User: How can a binder cover a greasy, methionine-rich helical surface while accommodating the charges scattered along it? The target is the flagellar basal-body rod protein FlgC from Planctomycetota.

Target sequence: MDPIEISAAGLRAQRARMDLIAANLANGDTTSARTEVRDGEVRHVPFRRKLAVLLEGAGGLPVVTVVEDRSEFRAESRPGHPHASAAGTVLFPNVDPMVEMVDMMAASRAYEANLTAVEVAKSMHQSALRILG

Starting minibinder, 78 residues: MLKFVKAFIKKDEKKLEKTKKKIEKAKKLKKKLKEDDDDDNDDDIEEIEDIIEFYEGPKEFLKKILKAFKKFKKKLEQ

Modelled complex:
């Protein structure tokens, strides 16, 4: 496996991870992403947290796939809410903004590490790089 | 938490500015080499174009990260 290809795949992986984290944050209050019928009642199902999973693809290069976090939604009593059940309960996404921001910091750090590795491995042309610093 | 978010934004803004400067310096060098009209410059120009394209990715990544953190900062300030 070419070290440059591994680090470049890492850049793509951390970008995909960051995009999913951003989507989770943007939908942290999306109390209806779809509806379903349960026990004769229309129920609102909130946005479900997404996760990036790294799998080994062809040639050993990492491939990012998206899976859903199966943890429980957060239930709150809000009887007047348009998405409340008959019992007055609203389901909120299983998204914790603190966890998402910590994960985004980690993705940013991993991206930077991969970027540095690519820069070193490419041995960026000396004359042009002296101007870039 | 707000302090950590502010510090992260400040650090990433510096990284974004450094990345923008690398791109701008590369663009200036490309322009200078094209004006020189020297056939030996063609390989150097191509390499500089590759450097510019390479750093556009990190630039866009930092912009998206900063957008997310600035939005989160506003929520914390409420």

Expert: Its two helices must bury nonpolar surface without cutting charged groups off from water or a polar partner. Every structure and binding effect discussed here is computed, not measured.

User: The first candidate makes the binder edits Lys25Leu and Gly57Leu. Lys25 rests on target Leu132, while Gly57 grazes target Arg15 and Tyr111. Does this raise, lower or preserve predicted binding?

Expert: It lowers it sharply, so the starting design remains the current lead. No reliable bound arrangement emerges. Leucine may not fit where glycine sits, but either edit could be responsible.

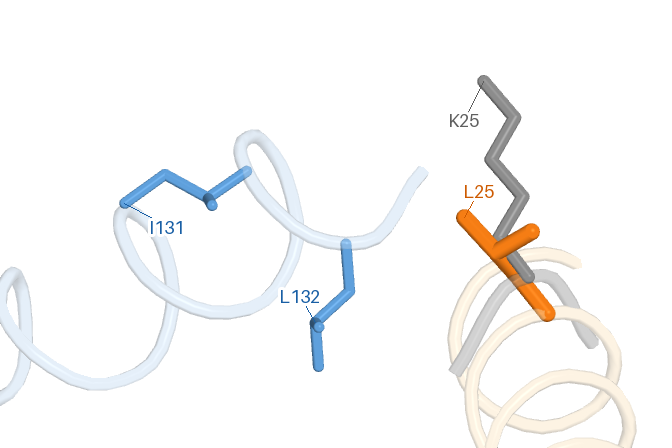
Lys25Leu near target Ile131 and Leu132, with the old side chain gray, the new one orange and target residues blue. The close-ups each come from a single predicted structure, whose polar contacts are dashed; some don't hold up in repeat predictions, and the text doesn't count them.

User: Consider Phe54Leu with Phe61Glu, in the binder's second helix. Phe54 covers target Leu115, Val118, Glu119 and Met124; Phe61 meets target Arg15, Met18, Ser108 and Tyr111. Does the pair favour binding?

Expert: It strongly disfavours predicted binding, and the binder cannot be placed with confidence. Burying a carboxylate against methionine and tyrosine is plausibly costly, though Phe54Leu may contribute.

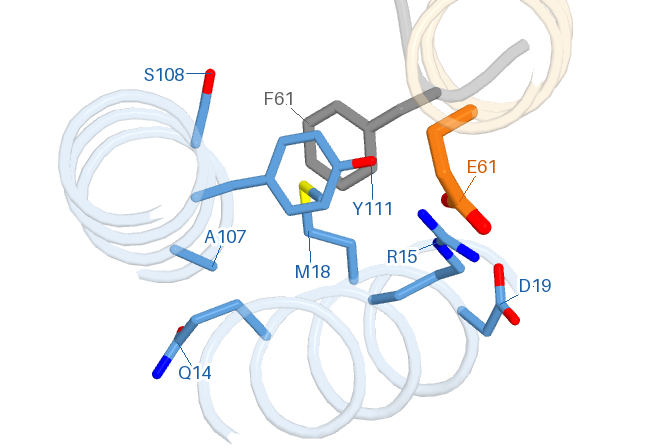
Phe61Glu among target Arg15, Met18, Ser108 and Tyr111.

User: Phe54Tyr adds a hydroxyl at the target's Leu115 patch, and Tyr55Phe removes one from a residue that hydrogen-bonds to target Glu119. Beneficial, detrimental or neutral?

Expert: Severely detrimental in the prediction, leaving no trustworthy complex to inspect. Phenylalanine's side chain cannot make that hydrogen bond, which may explain the loss, but the edits are not separated.

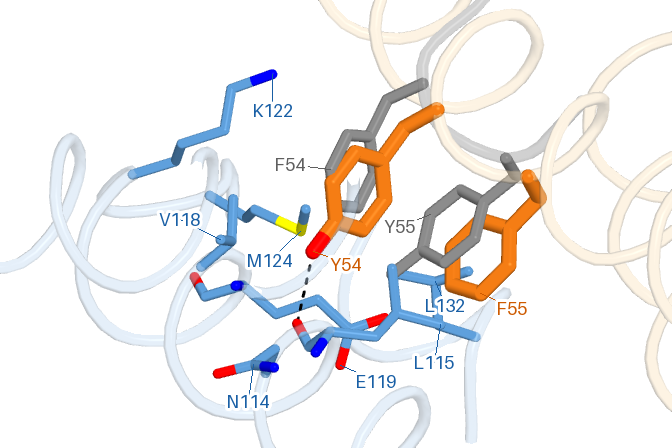
Phe54Tyr and Tyr55Phe with target Leu115, Val118, Glu119 and Met124.

User: Binder Phe4 only brushes target Met105, and binder Ile51 sits on target Met124. If we make Phe4Met and Ile51Val, do we lose affinity?

Expert: No, we gain predicted affinity, and this becomes the current lead. Met4 settles against target Met105, and Val51 against target Leu129 and Leu132. Binder Glu47 and Tyr55 pick up target Ala128 and Leu129 respectively, while binder Lys22 leaves target Leu132. Flexible methionine and smaller valine may let the helices seat better, though neither earns the credit alone.

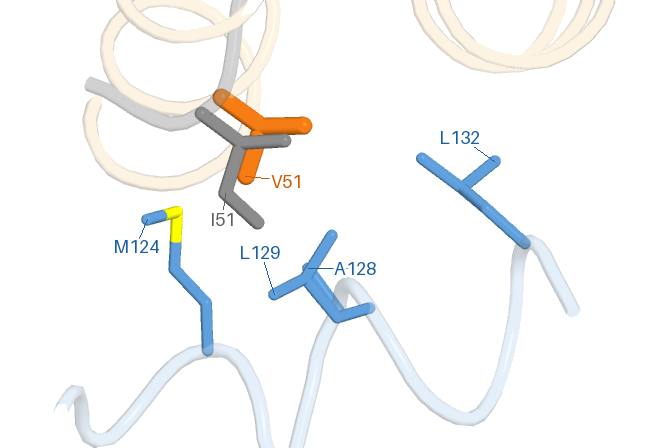
Ile51Val with target Met124, Ala128, Leu129 and Leu132.

User: Met4Gln changes that new contact with target Met105, and Phe61His changes the ring beside target Met18 and Tyr111. Is binding raised, lowered or preserved?

Expert: Predicted binding is lowered greatly. Gln4 merely skims target Met101. His61 retains target Arg15, Met18 and Tyr111 but loses Ser108, and binder Lys64 and Ala68 also lose packing. Both replacements are more polar, which probably suits these methionine surfaces poorly.

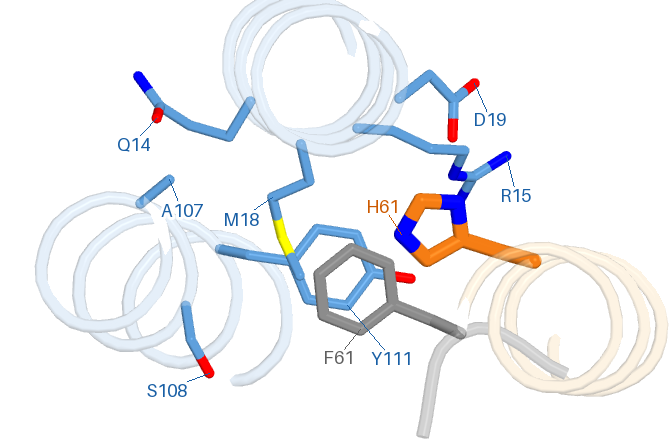
Phe61His beside target Arg15, Met18, Ser108 and Tyr111.

User: Do Phe8Leu, Phe61Tyr and Phe72Val favour binding? Phe8 touches target Met105 and Ser108, Phe61 occupies the target's Met18 patch, and Phe72 covers target Pro97, Met98 and Met101.

Expert: They heavily disfavour modelled binding, with no dependable docking. Shrinking two aromatic residues while adding a hydroxyl to another could disrupt packing in several places.

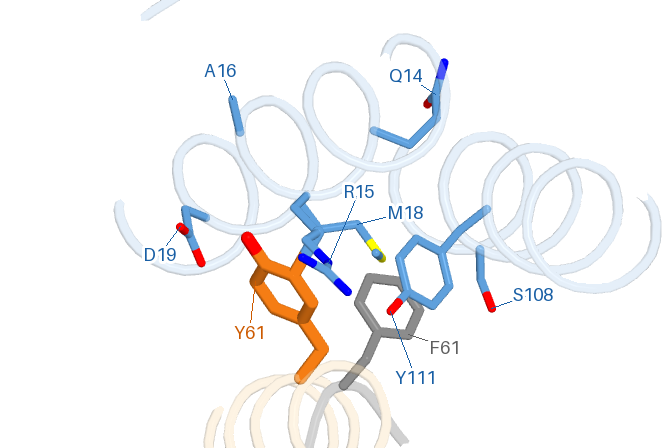
Phe61Tyr near target Arg15, Met18, Asp19 and Tyr111.

User: Choose a label for Lys15Ala, Val51Leu and Phe69Met. Lys15 forms a salt bridge with target Glu112, Val51 touches target Leu129 and Leu132, and Phe69 spans target Met101, Met104 and Met105.

Expert: Neutral, as predicted, so none is kept. Ala15 loses contact, Leu51 meets target Ala128 and Leu129, and Met69 retains only target Met101. Binder Lys11 takes over the salt bridge and binder Val5 reaches target Met105, which may offset the losses.

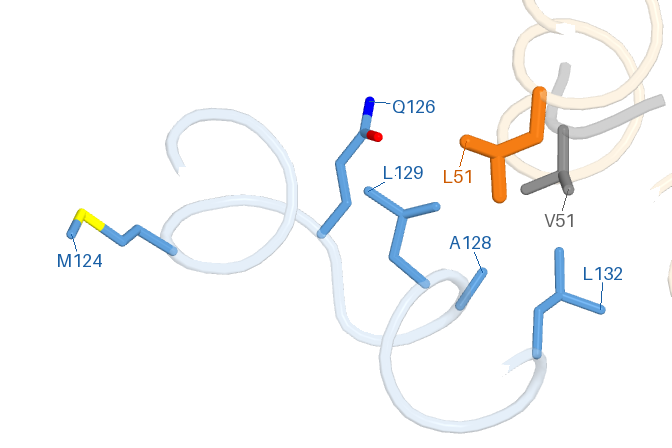
Val51Leu with target Ala128, Leu129 and Leu132.

User: Do we lose affinity with Glu47Ser, Pro58Val and Phe69Met? Glu47 lies against target Ala128, Pro58 against target Leu115, and Phe69 across those same methionines.

Expert: No, computed affinity rises, making this the current lead. The binder shifts position: Ser47 grazes target His125, Val58 keeps target Leu115, and Met69 touches target Leu25 and Met101. Binder Met1 and Met4 gain packing around target Met98, although some contacts elsewhere go. Replacing proline may relieve helix strain. Phe69Met also appears in the preceding neutral candidate, so the gain belongs to the combination.

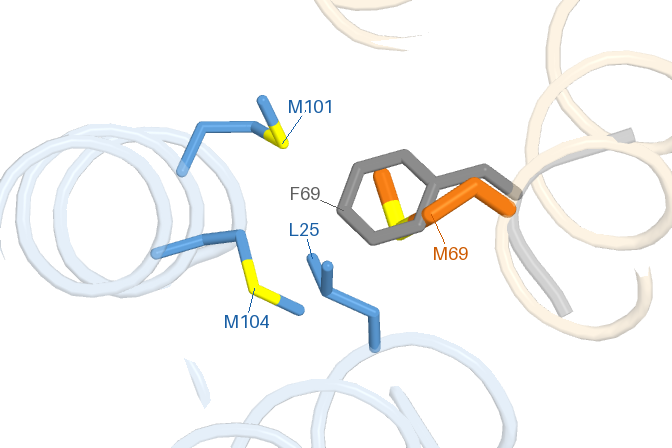
Phe69Met with target Leu25, Met101 and Met104, the old binder overlaid on the new pose.

User: Binder Lys22 now pairs with target Glu119, and binder Phe61 contacts target Arg15, Met18 and Tyr111. Do Lys22His and Phe61Val raise, lower or preserve binding?

Expert: They lower predicted binding steeply, and the binder's placement becomes uncertain. Valine probably cannot fill the ring's space, and mostly uncharged histidine is a poor salt-bridge partner.

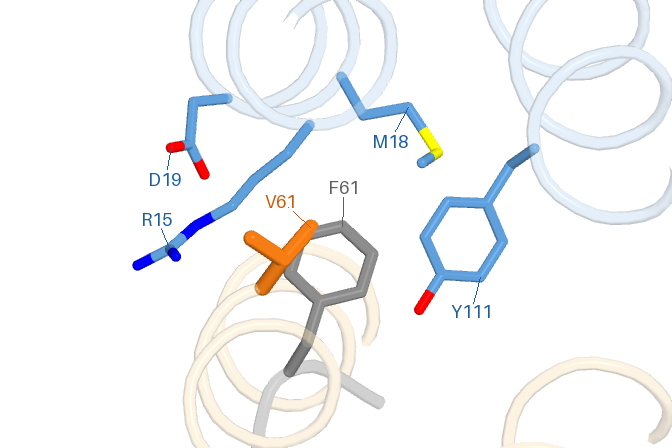
Phe61Val beside target Arg15, Met18, Asp19 and Tyr111.

User: Do Lys11His and Asp12Gln favour or disfavour binding? Lys11 has no persistent partner in the current lead, and Asp12 just reaches target Ser108.

Expert: They favour predicted binding, and both join the current lead. His11 lies against target Glu112 and hydrogen-bonds to it, while Gln12 hydrogen-bonds to target Ser108. These bonds plausibly help, as might removing a negative charge near the target's glutamate; each edit's share is unknown.

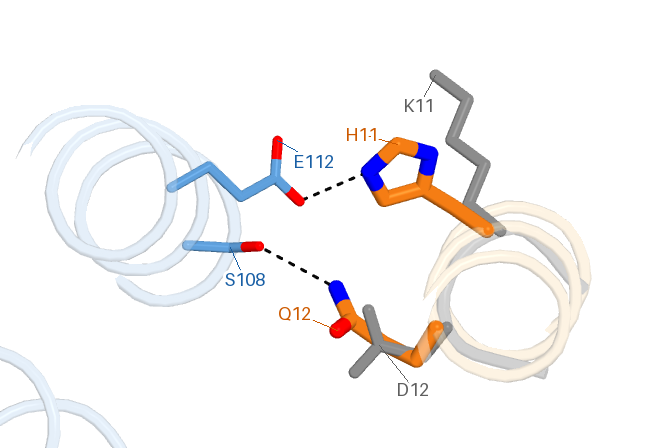
Lys11His and Asp12Gln with target Ser108 and Glu112.

User: How would you label Lys15Leu, Asp36Glu and Asp44Met? Lys15 leans on target Glu112, Asp36 has no stable contact, and Asp44 skims target Ala128.

Expert: Neutral by prediction, so the current lead stands. Leu15 still touches target Glu112, while Glu36 and Met44 hold nothing steadily. Binder Asp50 gains a salt bridge to target Lys122, and binder Ser47 loses contact with target Gln126. The central packing seems little affected.

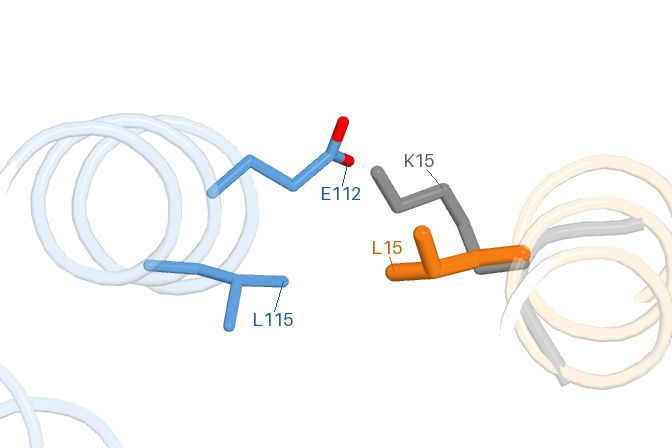
Lys15Leu near target Glu112 and Leu115.

User: If we make Ala7Gly and Lys64Arg, does affinity fall? Ala7 makes no lasting contact, and Lys64 forms a salt bridge with target Asp19.

Expert: No, expected affinity is about the same, and the edits are not carried forward. Arg64 keeps the bridge, suggesting that either positive side chain serves. New polar contacts from binder Asp50 to target Lys122 and Gln126 bring no net gain.

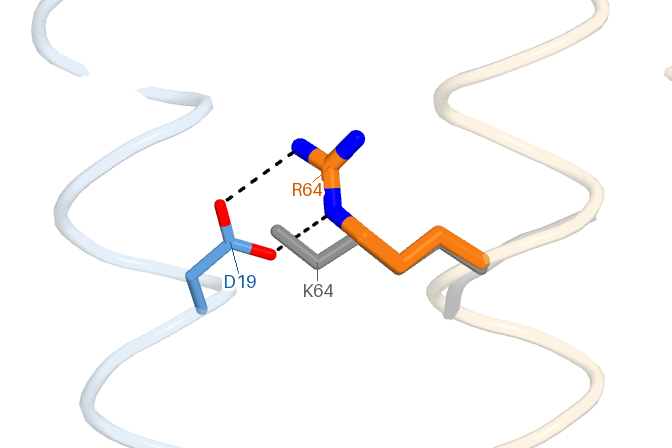
Lys64Arg with target Asp19.

User: What do Val5Tyr, Asp50Ala and Phe61Tyr do to binding? Val5 touches target Met101, Asp50 brushes target Gln126, and Phe61 sits against target Arg15, Met18 and Tyr111.

Expert: They lower modelled binding greatly. Tyr5 retains target Met101, and Ala50 has no steady partner. Tyr61 keeps the ring's contacts and even hydrogen-bonds to the backbone of target Arg15. However, binder Met1, Met4 and His11 each lose some packing, so a disturbed first helix may outweigh the added bond.

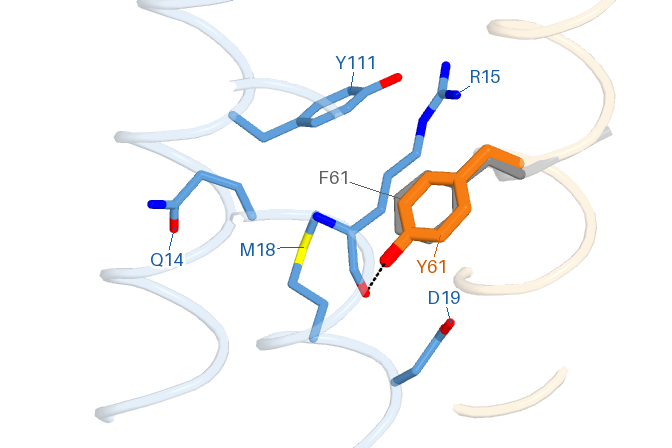
Phe61Tyr among target Arg15, Met18 and Tyr111.

User: Do Val5Pro, Phe8Val and Phe54Leu favour binding? Val5 meets target Met101; Phe8 now covers target Met101, Met104 and Ser108; and Phe54 touches target Leu11, Leu115, Val118 and Lys122.

Expert: They strongly disfavour computed binding. Pro5 and Val8 still reach target Met101, but Val8 trades target Met104 and Ser108 for Met105, and Leu54 trades target Leu11 for Glu119. Binder Met1 and His11 lose packing too. Proline and the missing ring at binder position 8 may unsettle the first helix.

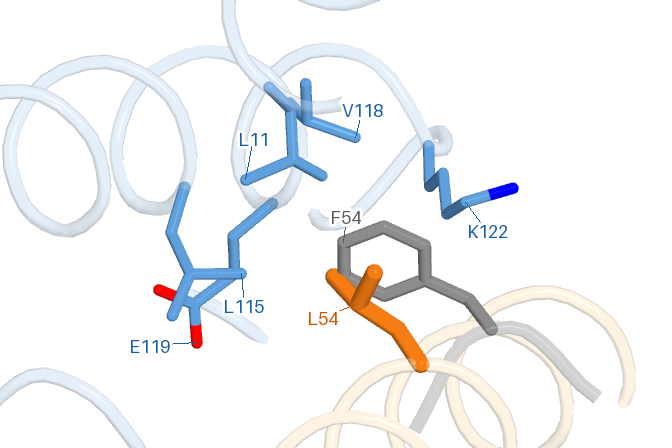
Phe54Leu with target Leu11, Leu115, Val118, Glu119 and Lys122.

User: Are Met1Leu, Ala26His and Asp40Ala beneficial, detrimental or neutral? Met1 covers target Pro97, Met98 and Met101, Ala26 grazes target Leu132, and Asp40 has no regular partner.

Expert: Neutral in the prediction, and not adopted. Leu1 covers the same patch, apparently an adequate hydrophobic substitute, while His26 and Ala40 make no sustained contact.

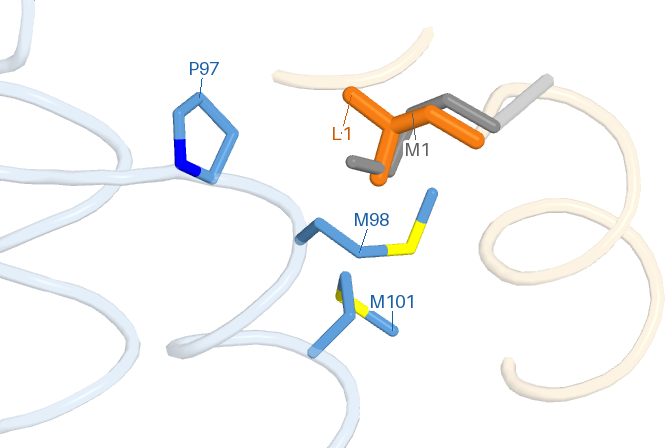
Met1Leu beside target Pro97, Met98 and Met101.

User: Suppose Met1Leu, on that same patch, comes with Lys18Ala, where the lysine has no consistent contact. Do we lose affinity?

Expert: No, predicted affinity holds, and the current lead is unchanged. Leu1 again keeps methionine's partners and Ala18 stays unengaged, supporting the idea that this patch accepts either nonpolar side chain.

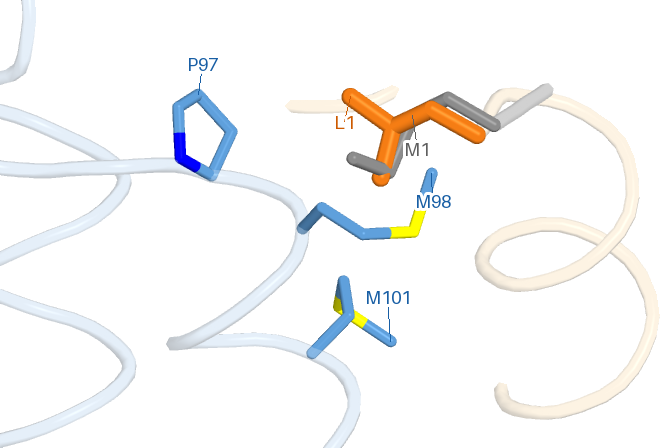
Met1Leu with target Pro97, Met98 and Met101.

User: Do Phe54Arg and Tyr55His raise, lower or preserve binding? Phe54 rests on target Leu11, Leu115, Val118 and Lys122, and Tyr55 hydrogen-bonds to target Glu119.

Expert: They preserve modelled binding, without displacing the current lead. Arg54 keeps those partners except target Leu11, despite the like charge of target Lys122, and His55 maintains the hydrogen bond. Arginine's long hydrocarbon stem may stand in for the ring. Binder Lys22, Lys25 and Leu29 also gain contacts at the target's C-terminus, possibly compensating.

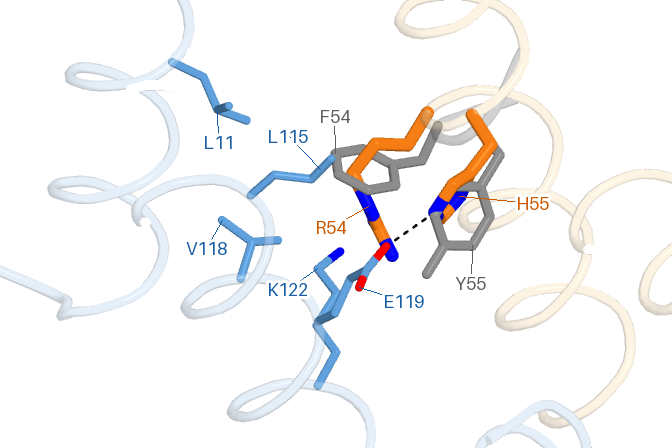
Phe54Arg and Tyr55His near target Leu115, Val118, Glu119 and Lys122.

User: Do Phe8Asp and Lys22Glu favour or disfavour binding? Phe8 lies on target Met101, Met104 and Ser108, and Lys22 pairs with target Glu119.

Expert: They disfavour predicted binding by a wide margin. The binder shifts, Asp8 touches target Met105 instead, Glu22 loses the bridge, and binder Met1 and Met4 lose packing. One carboxylate among methionines and another near a glutamate are both plausible causes.

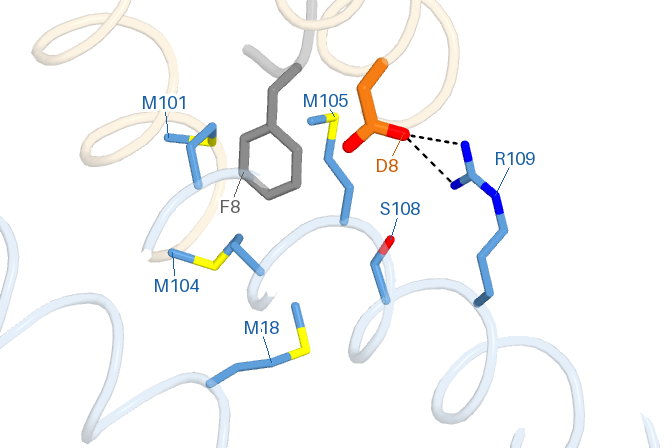
Phe8Asp among target Met101, Met104, Met105 and Ser108.

User: Which design comes out best, and what does this target want from a binder?

Expert: The best carries Phe4Met, Lys11His, Asp12Gln, Glu47Ser, Ile51Val, Pro58Val and Phe69Met. It is predicted to bind far better than the start, with a confidently modelled interface.

Final sequence: MLKMVKAFIKHQEKKLEKTKKKIEKAKKLKKKLKEDDDDDNDDDIESIEDVIEFYEGVKEFLKKILKAMKKFKKKLEQ

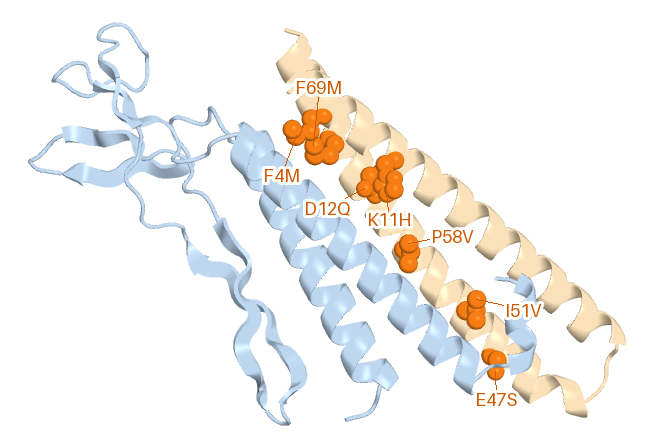
The whole final complex, with the target pale blue, the binder pale orange and side chains that differ from the start as orange spheres.

The predictions favour nonpolar side chains at binder positions 1, 4, 5, 8 and 69 around target Met101, with methionine or leucine at 1 and phenylalanine at 8. They favour binder Phe61 against target Arg15, Met18 and Tyr111: every candidate replacing it fares far worse, although each carries other edits too. Binder Val51 and Val58 suit target Leu129 and Leu115 respectively, while binder position 54 accepts phenylalanine or, alongside His55, arginine.

Around this core, the predictions favour matched polar partners: binder His11 and Gln12 for target Glu112 and Ser108, a hydrogen-bond donor at binder position 55 and lysine at 22 for target Glu119, and lysine or arginine at binder position 64 for target Asp19. Because the edits come in groups, these preferences are inferences. The predictions argue against putting polar or acidic groups on the methionine patches, shrinking binder Phe8 or Phe61, or removing the partners of target Glu119.